# Shaping a minibinder against an SOS response-associated peptidase

The target was the SOS response-associated peptidase from Acidithiobacillus.

Target sequence: MGLATQPLFREAFRARRALVPADWYFEWPFVPEDPSEKHPMLIRAQDHRILALAGIWDQHTAEGQTEEAFAIITVPALPALQHIHQRMPLVLDRSHWPLWWHPHARRTHLEPCFQPADFSWESFPVSPQVNSTRYDAPEVVLPWDGTIPD

Starting binder sequence: MSKKYEAFKFRNGAYLILIPKESVIAPVVDEDGNLISPDAYVKINGEDEEALKAKFLEFIEQLKQLAEEGDDDYLTEEEIEELYKKIMKKFQ

The predicted pose of the binder on its target:
């Protein structure tokens, strides 16, 4: 299904780039003493600044109903976060927000944006009660042929 | 269905996605746009509504400052004012 990402995500990277402010994100690394279990970790800037996550916006119409959703760009994790997970959400450095949002930037022009913000990070375990959030985002399956999603 | 987030489209084609205080599970992609499983949790402000409102307003102010620093005006005052009004209304 990587085929659904090429033509449509190319347009989304060109035309529907988004900034997504967030306070933190979660990851579920395996517990070192029990690799069959995961425990949630909260990850945020040490100074608690708002994170600007890089996203793309999608609108998909199927069976006459329109669904709107966004996806979060991920990149290889910074060294300070690699012990939690190999990848991290792309947190945009403030200097890259205009480029990420530039109306005429093409995918190749965006390469500097894929270096995540390099500030002091912190992480710590949190209650497993975070697993019971009441929100779900609809999943978006983008067409392979590069047409706009229905 | 009630939206779990707000998307604001600017005239330059860019988007701002605002997530209320509740968590959102969003699909994730790599830097080439390939879907990655499993989904990641993204949460924006788990505090009260006044703190969330203040953080959104501060974020909008940062965007306004960046637009003023650039050579191109890709955010208009009208669009910024519309965003402030929507945020204020949402947290009445």
């Amino acid at each position: 299904m990587g085929l659904a990402t090429q033509p449509l995500f190319r347009e989304a990277f060109r035309a529907r780039r988004a900034l997504v402010p967030a306070d933190w994100y979660f990851e579920w690394p395996f517990v070192p003493e029990d690799p069959s279990e995961k425990h949630p970790m909260l990850i945020r800037a040490q100074d608690h600044r708002i994170l600007a996550l890089a996203g793309i916006w999608d609108q998909h119409t199927a069976e006459g109903q329109t669904e709107e959703a966004f996806a979060i760009i991920t990149v290889p994790a910074l060294p300070a976060l690699q012990h939690i997970h190999q990848r991290m959400p792309l947190v945009l450095d403030r200097s890259h927000w205009p480029l990420w949002w530039h109306p005429h930037a093409r995918r190749t022009h965006l390469e500097p944006c894929f270096q995540p913000a390099d500030f002091s990070w912190e992480s710590f375990p949190v209650s497993p009660q975070v697993n019971s959030t009441r929100y779900d985002a609809p999943e978006v399956v983008l067409p392979w042929d590069g047409t706009i999603p229905d | 269905m009630s939206k779990k987030y707000e998307a604001f489209k600017f005239r330059n084609g860019a988007y701002l996605i605002l997530i209320p205080k509740e968590s959102v599970i969003a699909p994730v992609v790599d830097e080439d746009g390939n879907l990655i499983s499993p989904d990641a949790y993204v949460k924006i402000n788990g505090e009260d509504e006044e703190a969330l409102k203040a953080k959104f307003l501060e974020f909008i102010e940062q965007l306004k400052q960046l637009a003023e620093e650039g050579d191109d005006d890709y955010l208009t005052e009208e669009e910024i004012e519309e965003l402030y009004k929507k945020i204020m209304k949402k947290f009445q």

All structures and binding effects described here were computed, not measured.

## The binder's helix and its outer contacts

Trial 1 put Phe56Tyr and Leu66Pro into the binder's first helix, and the predicted outcome was no real change in binding. Tyr56 rested against target Pro21 just as phenylalanine had. Pro66 gave up leucine's contacts with target Arg94, Trp97 and Pro98, while binder Tyr41 gained backbone pairing with target Phe26. Either those leucine contacts mattered little or gains elsewhere offset them. The starting design remained the parent sequence.

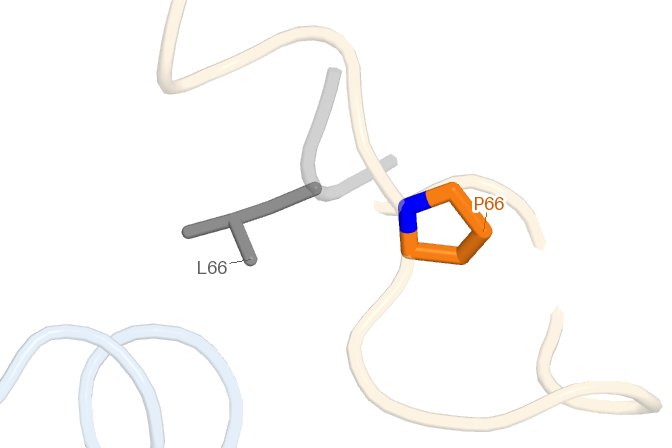
Leu66Pro, with the old binder overlaid on the new pose, the old side chain gray and the new one orange; target residues, blue in these close-ups, are too distant to appear. Only one of the repeated predictions is pictured each time, with dashes for its possible hydrogen bonds; the text goes by what most predictions agree on, which may be fewer bonds.

With Glu31Tyr and Asn45Tyr, trial 2 was expected to give the target a looser partner. Binder Glu31 had formed a salt bridge with target Arg87 and a backbone hydrogen bond to Arg107, but tyrosine kept only the contact with Phe114. Tyr45 gained packing against target Trp24 and Phe26, so the lost charge pair seemed the likelier cause. The parent sequence stayed.

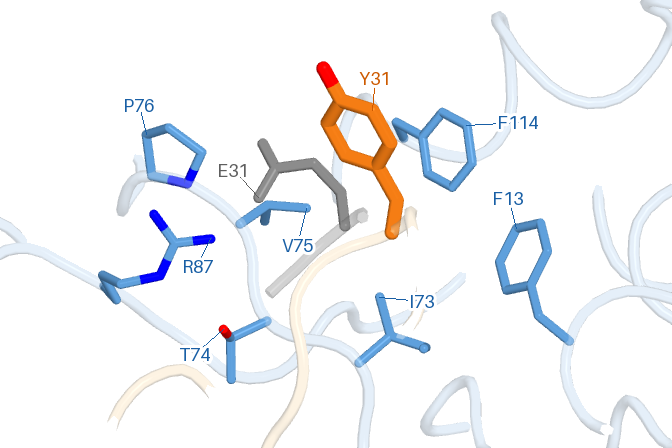
Glu31Tyr among target residues including Val75, Arg87 and Phe114.

In trial 3, Tyr41Trp, Lys43Phe and Leu63Asp were predicted to be highly detrimental, and were dropped. The variant could not be placed reliably, leaving no new contacts to interpret. Binder Leu63 had lain against target Trp97 and Trp101, where a carboxylate would plausibly be costly, though added bulk near target Phe26 and Trp28 could also have contributed.

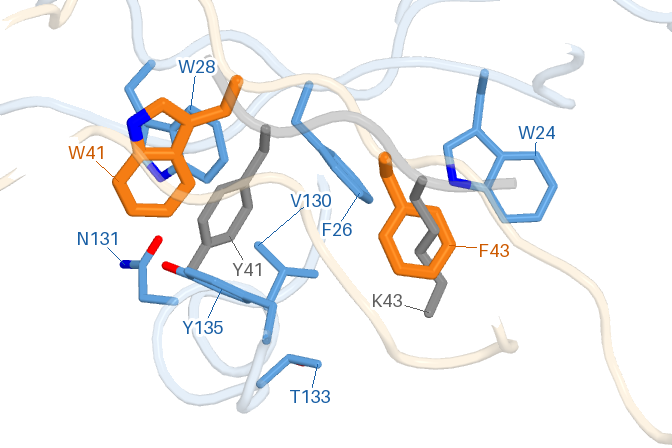
Lys43Phe and Tyr41Trp near target Trp24, Phe26 and Trp28.

## The binder's second strand and nearby loops

The computed outcome of Ala14Glu and Asp30Pro in trial 4 was a large loss of binding, and neither was kept. The binder adopted a different pose, with neither new residue in steady contact. Ala14 had sat against target Trp101, probably a poor place for a charge. Proline may also have distorted the backbone beside binder Val29, which had paired with target Ile72 and Thr74.

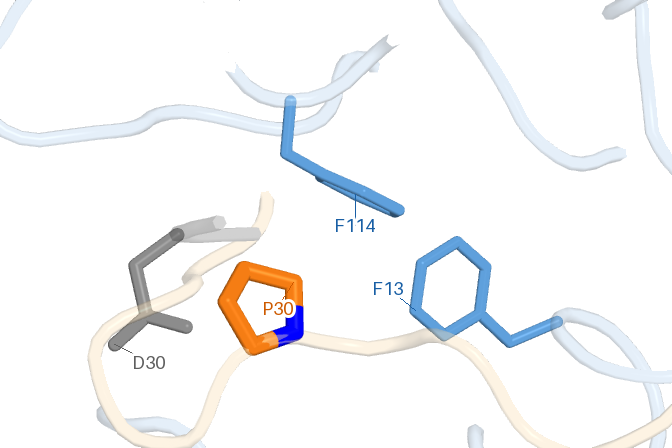
Asp30Pro near target Phe13 and Phe114, with the old binder overlaid on the new pose.

Trial 5 combined Lys4Leu, Ile17Leu and Leu66Ile, making a partner predicted to be essentially unchanged. Leu17 preserved the backbone pairing with target Leu19 and the packing against Ala18, Val20 and Phe70, but missed Trp57. Ile66 lost target Arg94, which instead formed a salt bridge with binder Glu69. Position 4 stayed clear of the interface. These conservative exchanges appeared tolerated but did not displace the parent sequence.

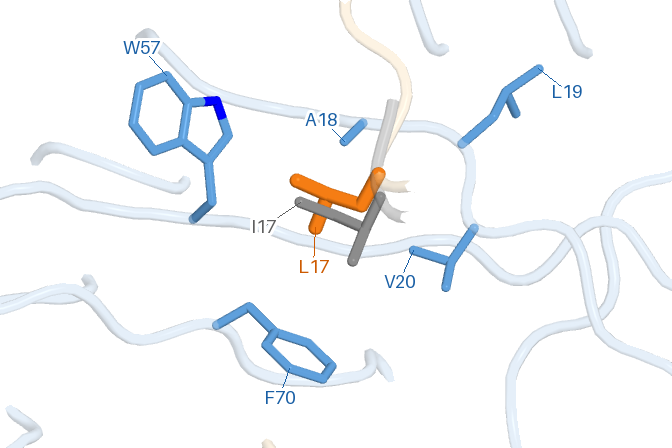
Ile17Leu beside target Ala18, Leu19, Val20, Trp57 and Phe70.

## Around target Asp23 and Trp24

Trial 6 applied Asn45Ser, Asp48Ser and Phe56Leu, which together were predicted to benefit binding. Asn45 had only grazed target Asp23 and Trp24, whereas Ser45 formed backbone hydrogen bonds with both and leaned against Trp24. A small side chain may have let the backbones approach. Leu56 reached target Ile50 as well as Pro21. Ser48 made no steady contact, although it removed a negative charge. Credit could not be divided, and all three entered the parent sequence.

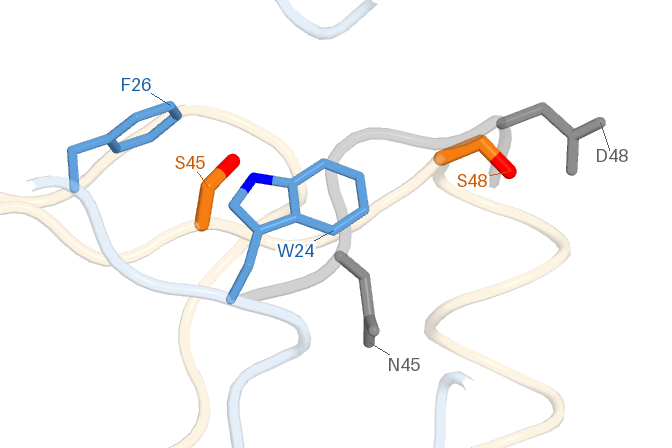
Asn45Ser and Asp48Ser near target Trp24 and Phe26, with the old binder overlaid on the new pose.

## Around target Trp97, Trp101 and Trp57

For Asn12Val and Leu66Met in trial 7, the modelled outcome was a loss of binding, so the parent sequence stood. Val12 drew back from target Pro103, Met66 missed Trp97, and binder Gln62 lost its hydrogen bond to Arg94. Since proline at 66 had shed more packing without a net penalty, the missing Trp97 contact alone was an unconvincing explanation.

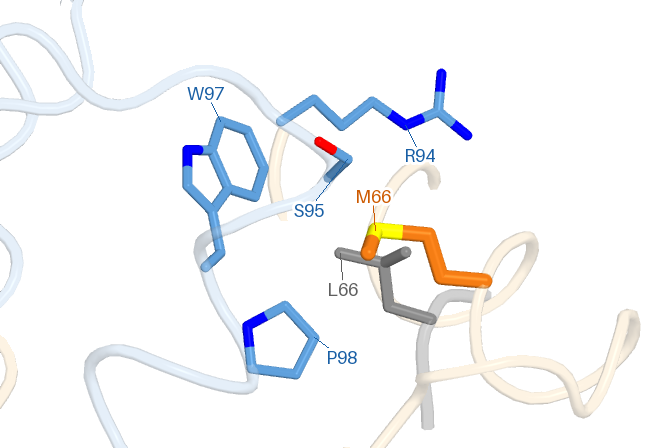
Leu66Met beside target Arg94, Ser95, Trp97 and Pro98.

Leu16Arg, Glu22Asp and Leu66Ile, in trial 8, were expected to loosen the partnership and were not retained. Arg16 gained a salt bridge with target Glu68 and contact with Trp57, but abandoned leucine's packing against Leu19 and Pro21. Asp22 still held a negative charge near target Asp136, while Ile66 kept its predecessor's contacts. The new charge pair probably could not replace the hydrophobic fit.

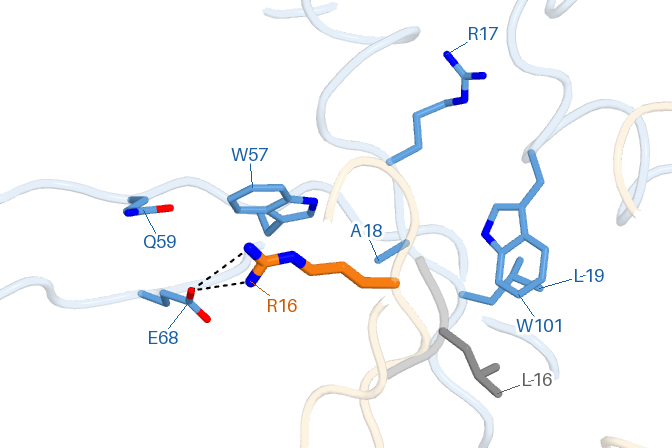
Leu16Arg among target residues including Leu19, Trp57, Glu68 and Trp101.

## Strand pairing and the flanking charges

Trial 9 introduced Ala26Val, Glu31Arg and Phe59Ala, a combination computed to be detrimental and left behind. Val26 extended its packing from target Phe70 to Ala71 and Ile72. Arg31, however, exchanged the salt bridge with target Arg87 for one with Glu111 and brought positive charge close to Arg107. Ala59 touched only target Trp101, where phenylalanine had covered Leu19, Pro21, Ile50 and Trp97. Either the charge reversal or the reduced packing could have explained the result.

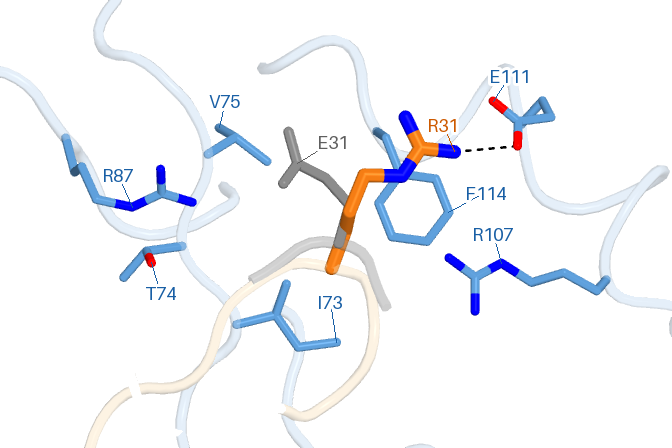
Glu31Arg near target Arg87, Arg107, Glu111 and Phe114.

The predicted result of Tyr15Asn, Glu22Ile and Glu69Ile in trial 10 was weaker binding, and the parent sequence was kept. Asn15 retained backbone bonds to target Leu19 and Trp101 but lost the ring's packing against Arg16 and Trp57, suggesting that strand pairing needed side-chain support. Ile22 removed a like charge near target Asp136 without rescuing the variant, and position 69 made no steady contact.

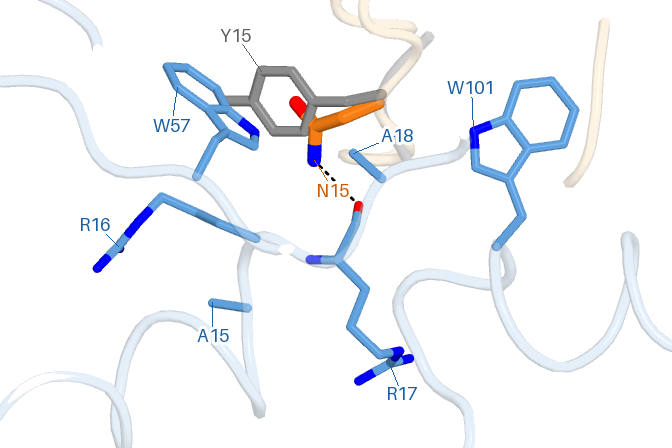
Tyr15Asn beside target Arg16, Arg17, Ala18, Trp57 and Trp101.

## The helix face toward target Ile50 and Arg94

With Tyr41Lys and Lys55Glu, trial 11 was predicted to offer the target a tighter partner. Binder Lys55 had formed a salt bridge with target Asp23. Glu55 paired with Arg94 instead, keeping contact with Ile50 and adding Trp97. Meanwhile binder Ser48 hydrogen-bonded to Asp23, and binder Glu47 no longer held its like charge close to that residue. Position 41 made no steady contact before or after, so Glu55 was the likelier contributor, though it was not tested alone. Both substitutions joined the parent sequence.

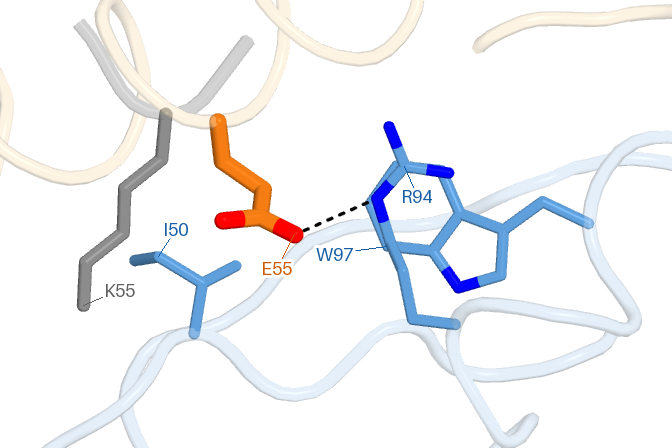
Lys55Glu beside target Ile50, Arg94 and Trp97, with the old binder overlaid on the new pose.

In trial 12, Pro38Lys, Ala40Ile and Phe59Val were modelled as strongly detrimental and were discarded. Lys38 gained a salt bridge with target Glu27, and Ile40 reached Tyr25, Ile72 and Pro89. Yet binder Val42 lost Tyr25 and Ile72, and binder Lys43 lost its backbone pairing with Phe26, as though the strand had been displaced. Val59 kept target Trp97 and Trp101 but fell short of Leu19, Arg94 and Pro98.

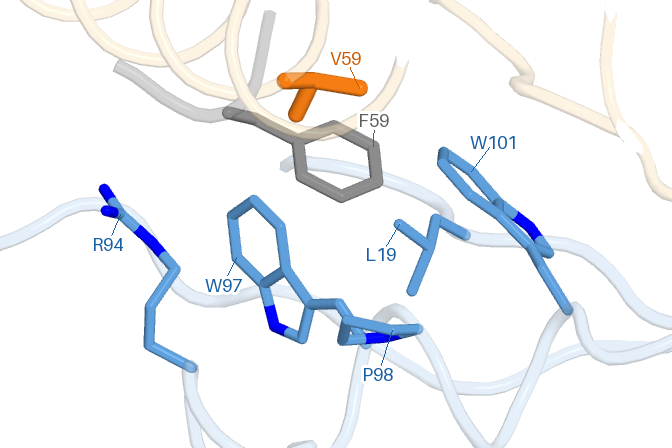
Phe59Val facing target Leu19, Arg94, Trp97, Pro98 and Trp101.

Trial 13 paired Ala14Gly with Phe59Val, and the expected outcome was a loss of binding, leaving the parent sequence in place. Without its methyl group, position 14 only brushed target Trp101, while Val59 retained just Trp97. Both substitutions thinned the packing against the tryptophans. The milder loss than in trial 12 suggested that the changes at 38 and 40 had added to that penalty.

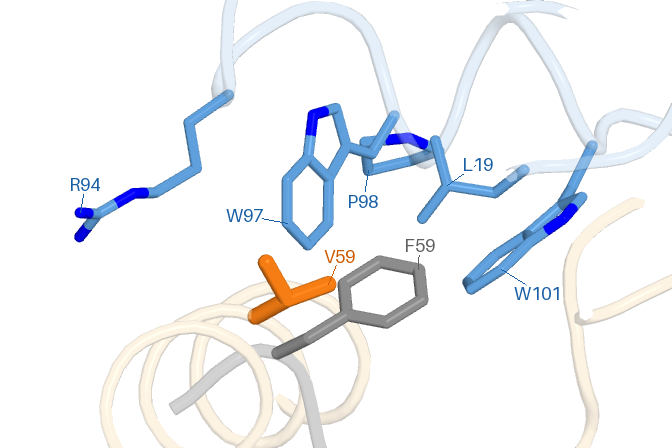
Phe59Val with target Leu19, Arg94, Trp97, Pro98 and Trp101 around it.

Gly46Glu, Glu55His and Glu58Asp, in trial 14, were predicted to make a looser partner and were not adopted. His55 hydrogen-bonded to target Asp23 but gave up Ile50, Trp97 and the Arg94 salt bridge. Asp58 lost its predecessor's backbone hydrogen bond to Arg94. Glu46 merely skimmed the target around Asp23, and binder Ser48 lost its bonds there. This supported the inference that engaging Arg94 was useful.

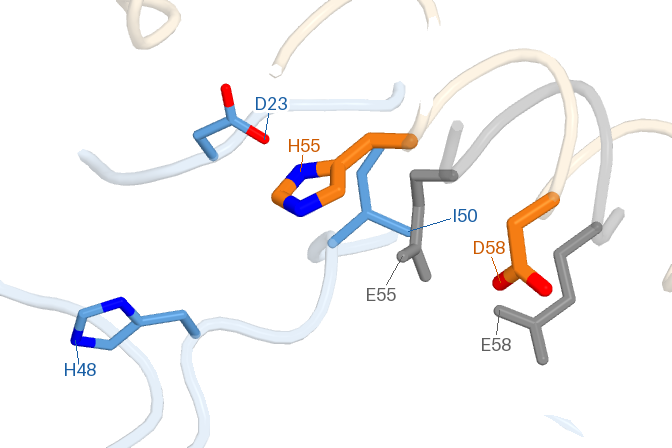
Glu55His and Glu58Asp near target Asp23, His48 and Ile50, with the old binder overlaid on the new pose.

## The binder's first strand

Trial 15 applied Phe10Leu and Ser23Val, which were predicted to be severely detrimental and were not kept. No trustworthy pose emerged. Binder Phe10 had rested against target Trp101, while Ser23 had only grazed Phe26. However, that Phe10 contact had disappeared in trial 1 without a net penalty, so the contacts did not explain a loss this large.

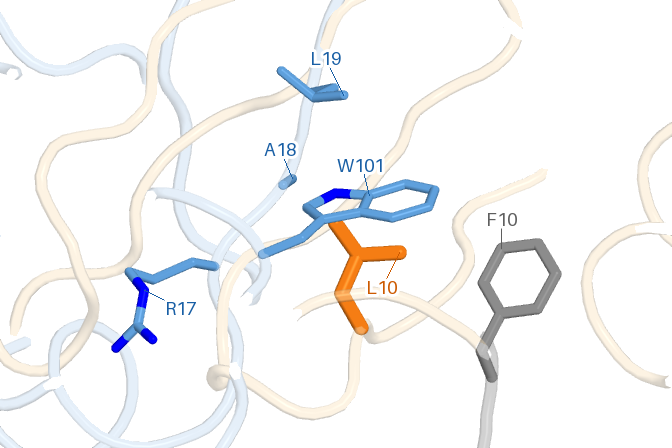
Phe10Leu near target Arg17, Ala18, Leu19 and Trp101, with the variant overlaid on the earlier design's pose.

## What the target wants from a binder

The best design came from trial 11 and carried Tyr41Lys, Asn45Ser, Asp48Ser, Lys55Glu and Phe56Leu. It was predicted to bind better than the start, with a confidently modelled interface.

Final binder sequence: MSKKYEAFKFRNGAYLILIPKESVIAPVVDEDGNLISPDAKVKISGESEEALKAELLEFIEQLKQLAEEGDDDYLTEEEIEELYKKIMKKFQ

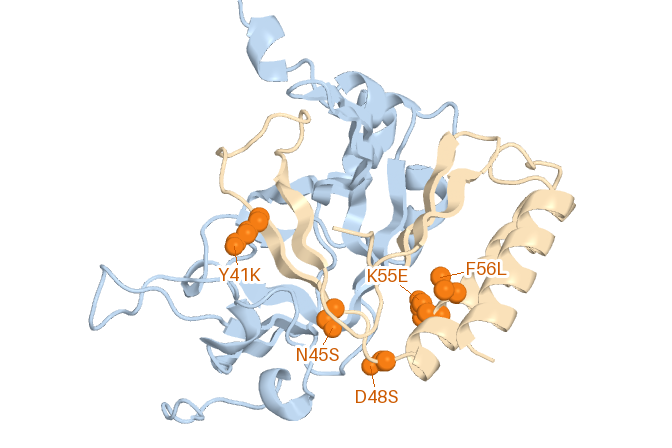
The final complex, with the target pale blue, the binder pale orange and side chains that differ from the start as orange spheres.

The predictions favored a binder that paired backbones with the target: positions 15 and 17 with target Arg17 and Leu19, positions 27 and 29 with Ile72 and Thr74, and positions 43 and 45 with Phe26, Asp23 and Trp24.

Because substitutions came in groups, the side-chain preferences were inferences. On the binder, the predictions favored aromatic rings at 15, against target Trp57, and at 59, against Leu19, Trp97 and Trp101. They also favored alanine at 14, aliphatic residues at 16 and 17, and small polar residues at 45 and 48 near target Asp23. Glutamate suited position 31, facing target Arg87, and position 55, facing Arg94. Binder positions 56 and 66 appeared more forgiving.

The predictions argued against shrinking binder Tyr15 or Phe59, removing the acids at 31 or 55, placing charge at 14 or 63 beside the target's tryptophans, and gaining new contacts at the expense of backbone pairing.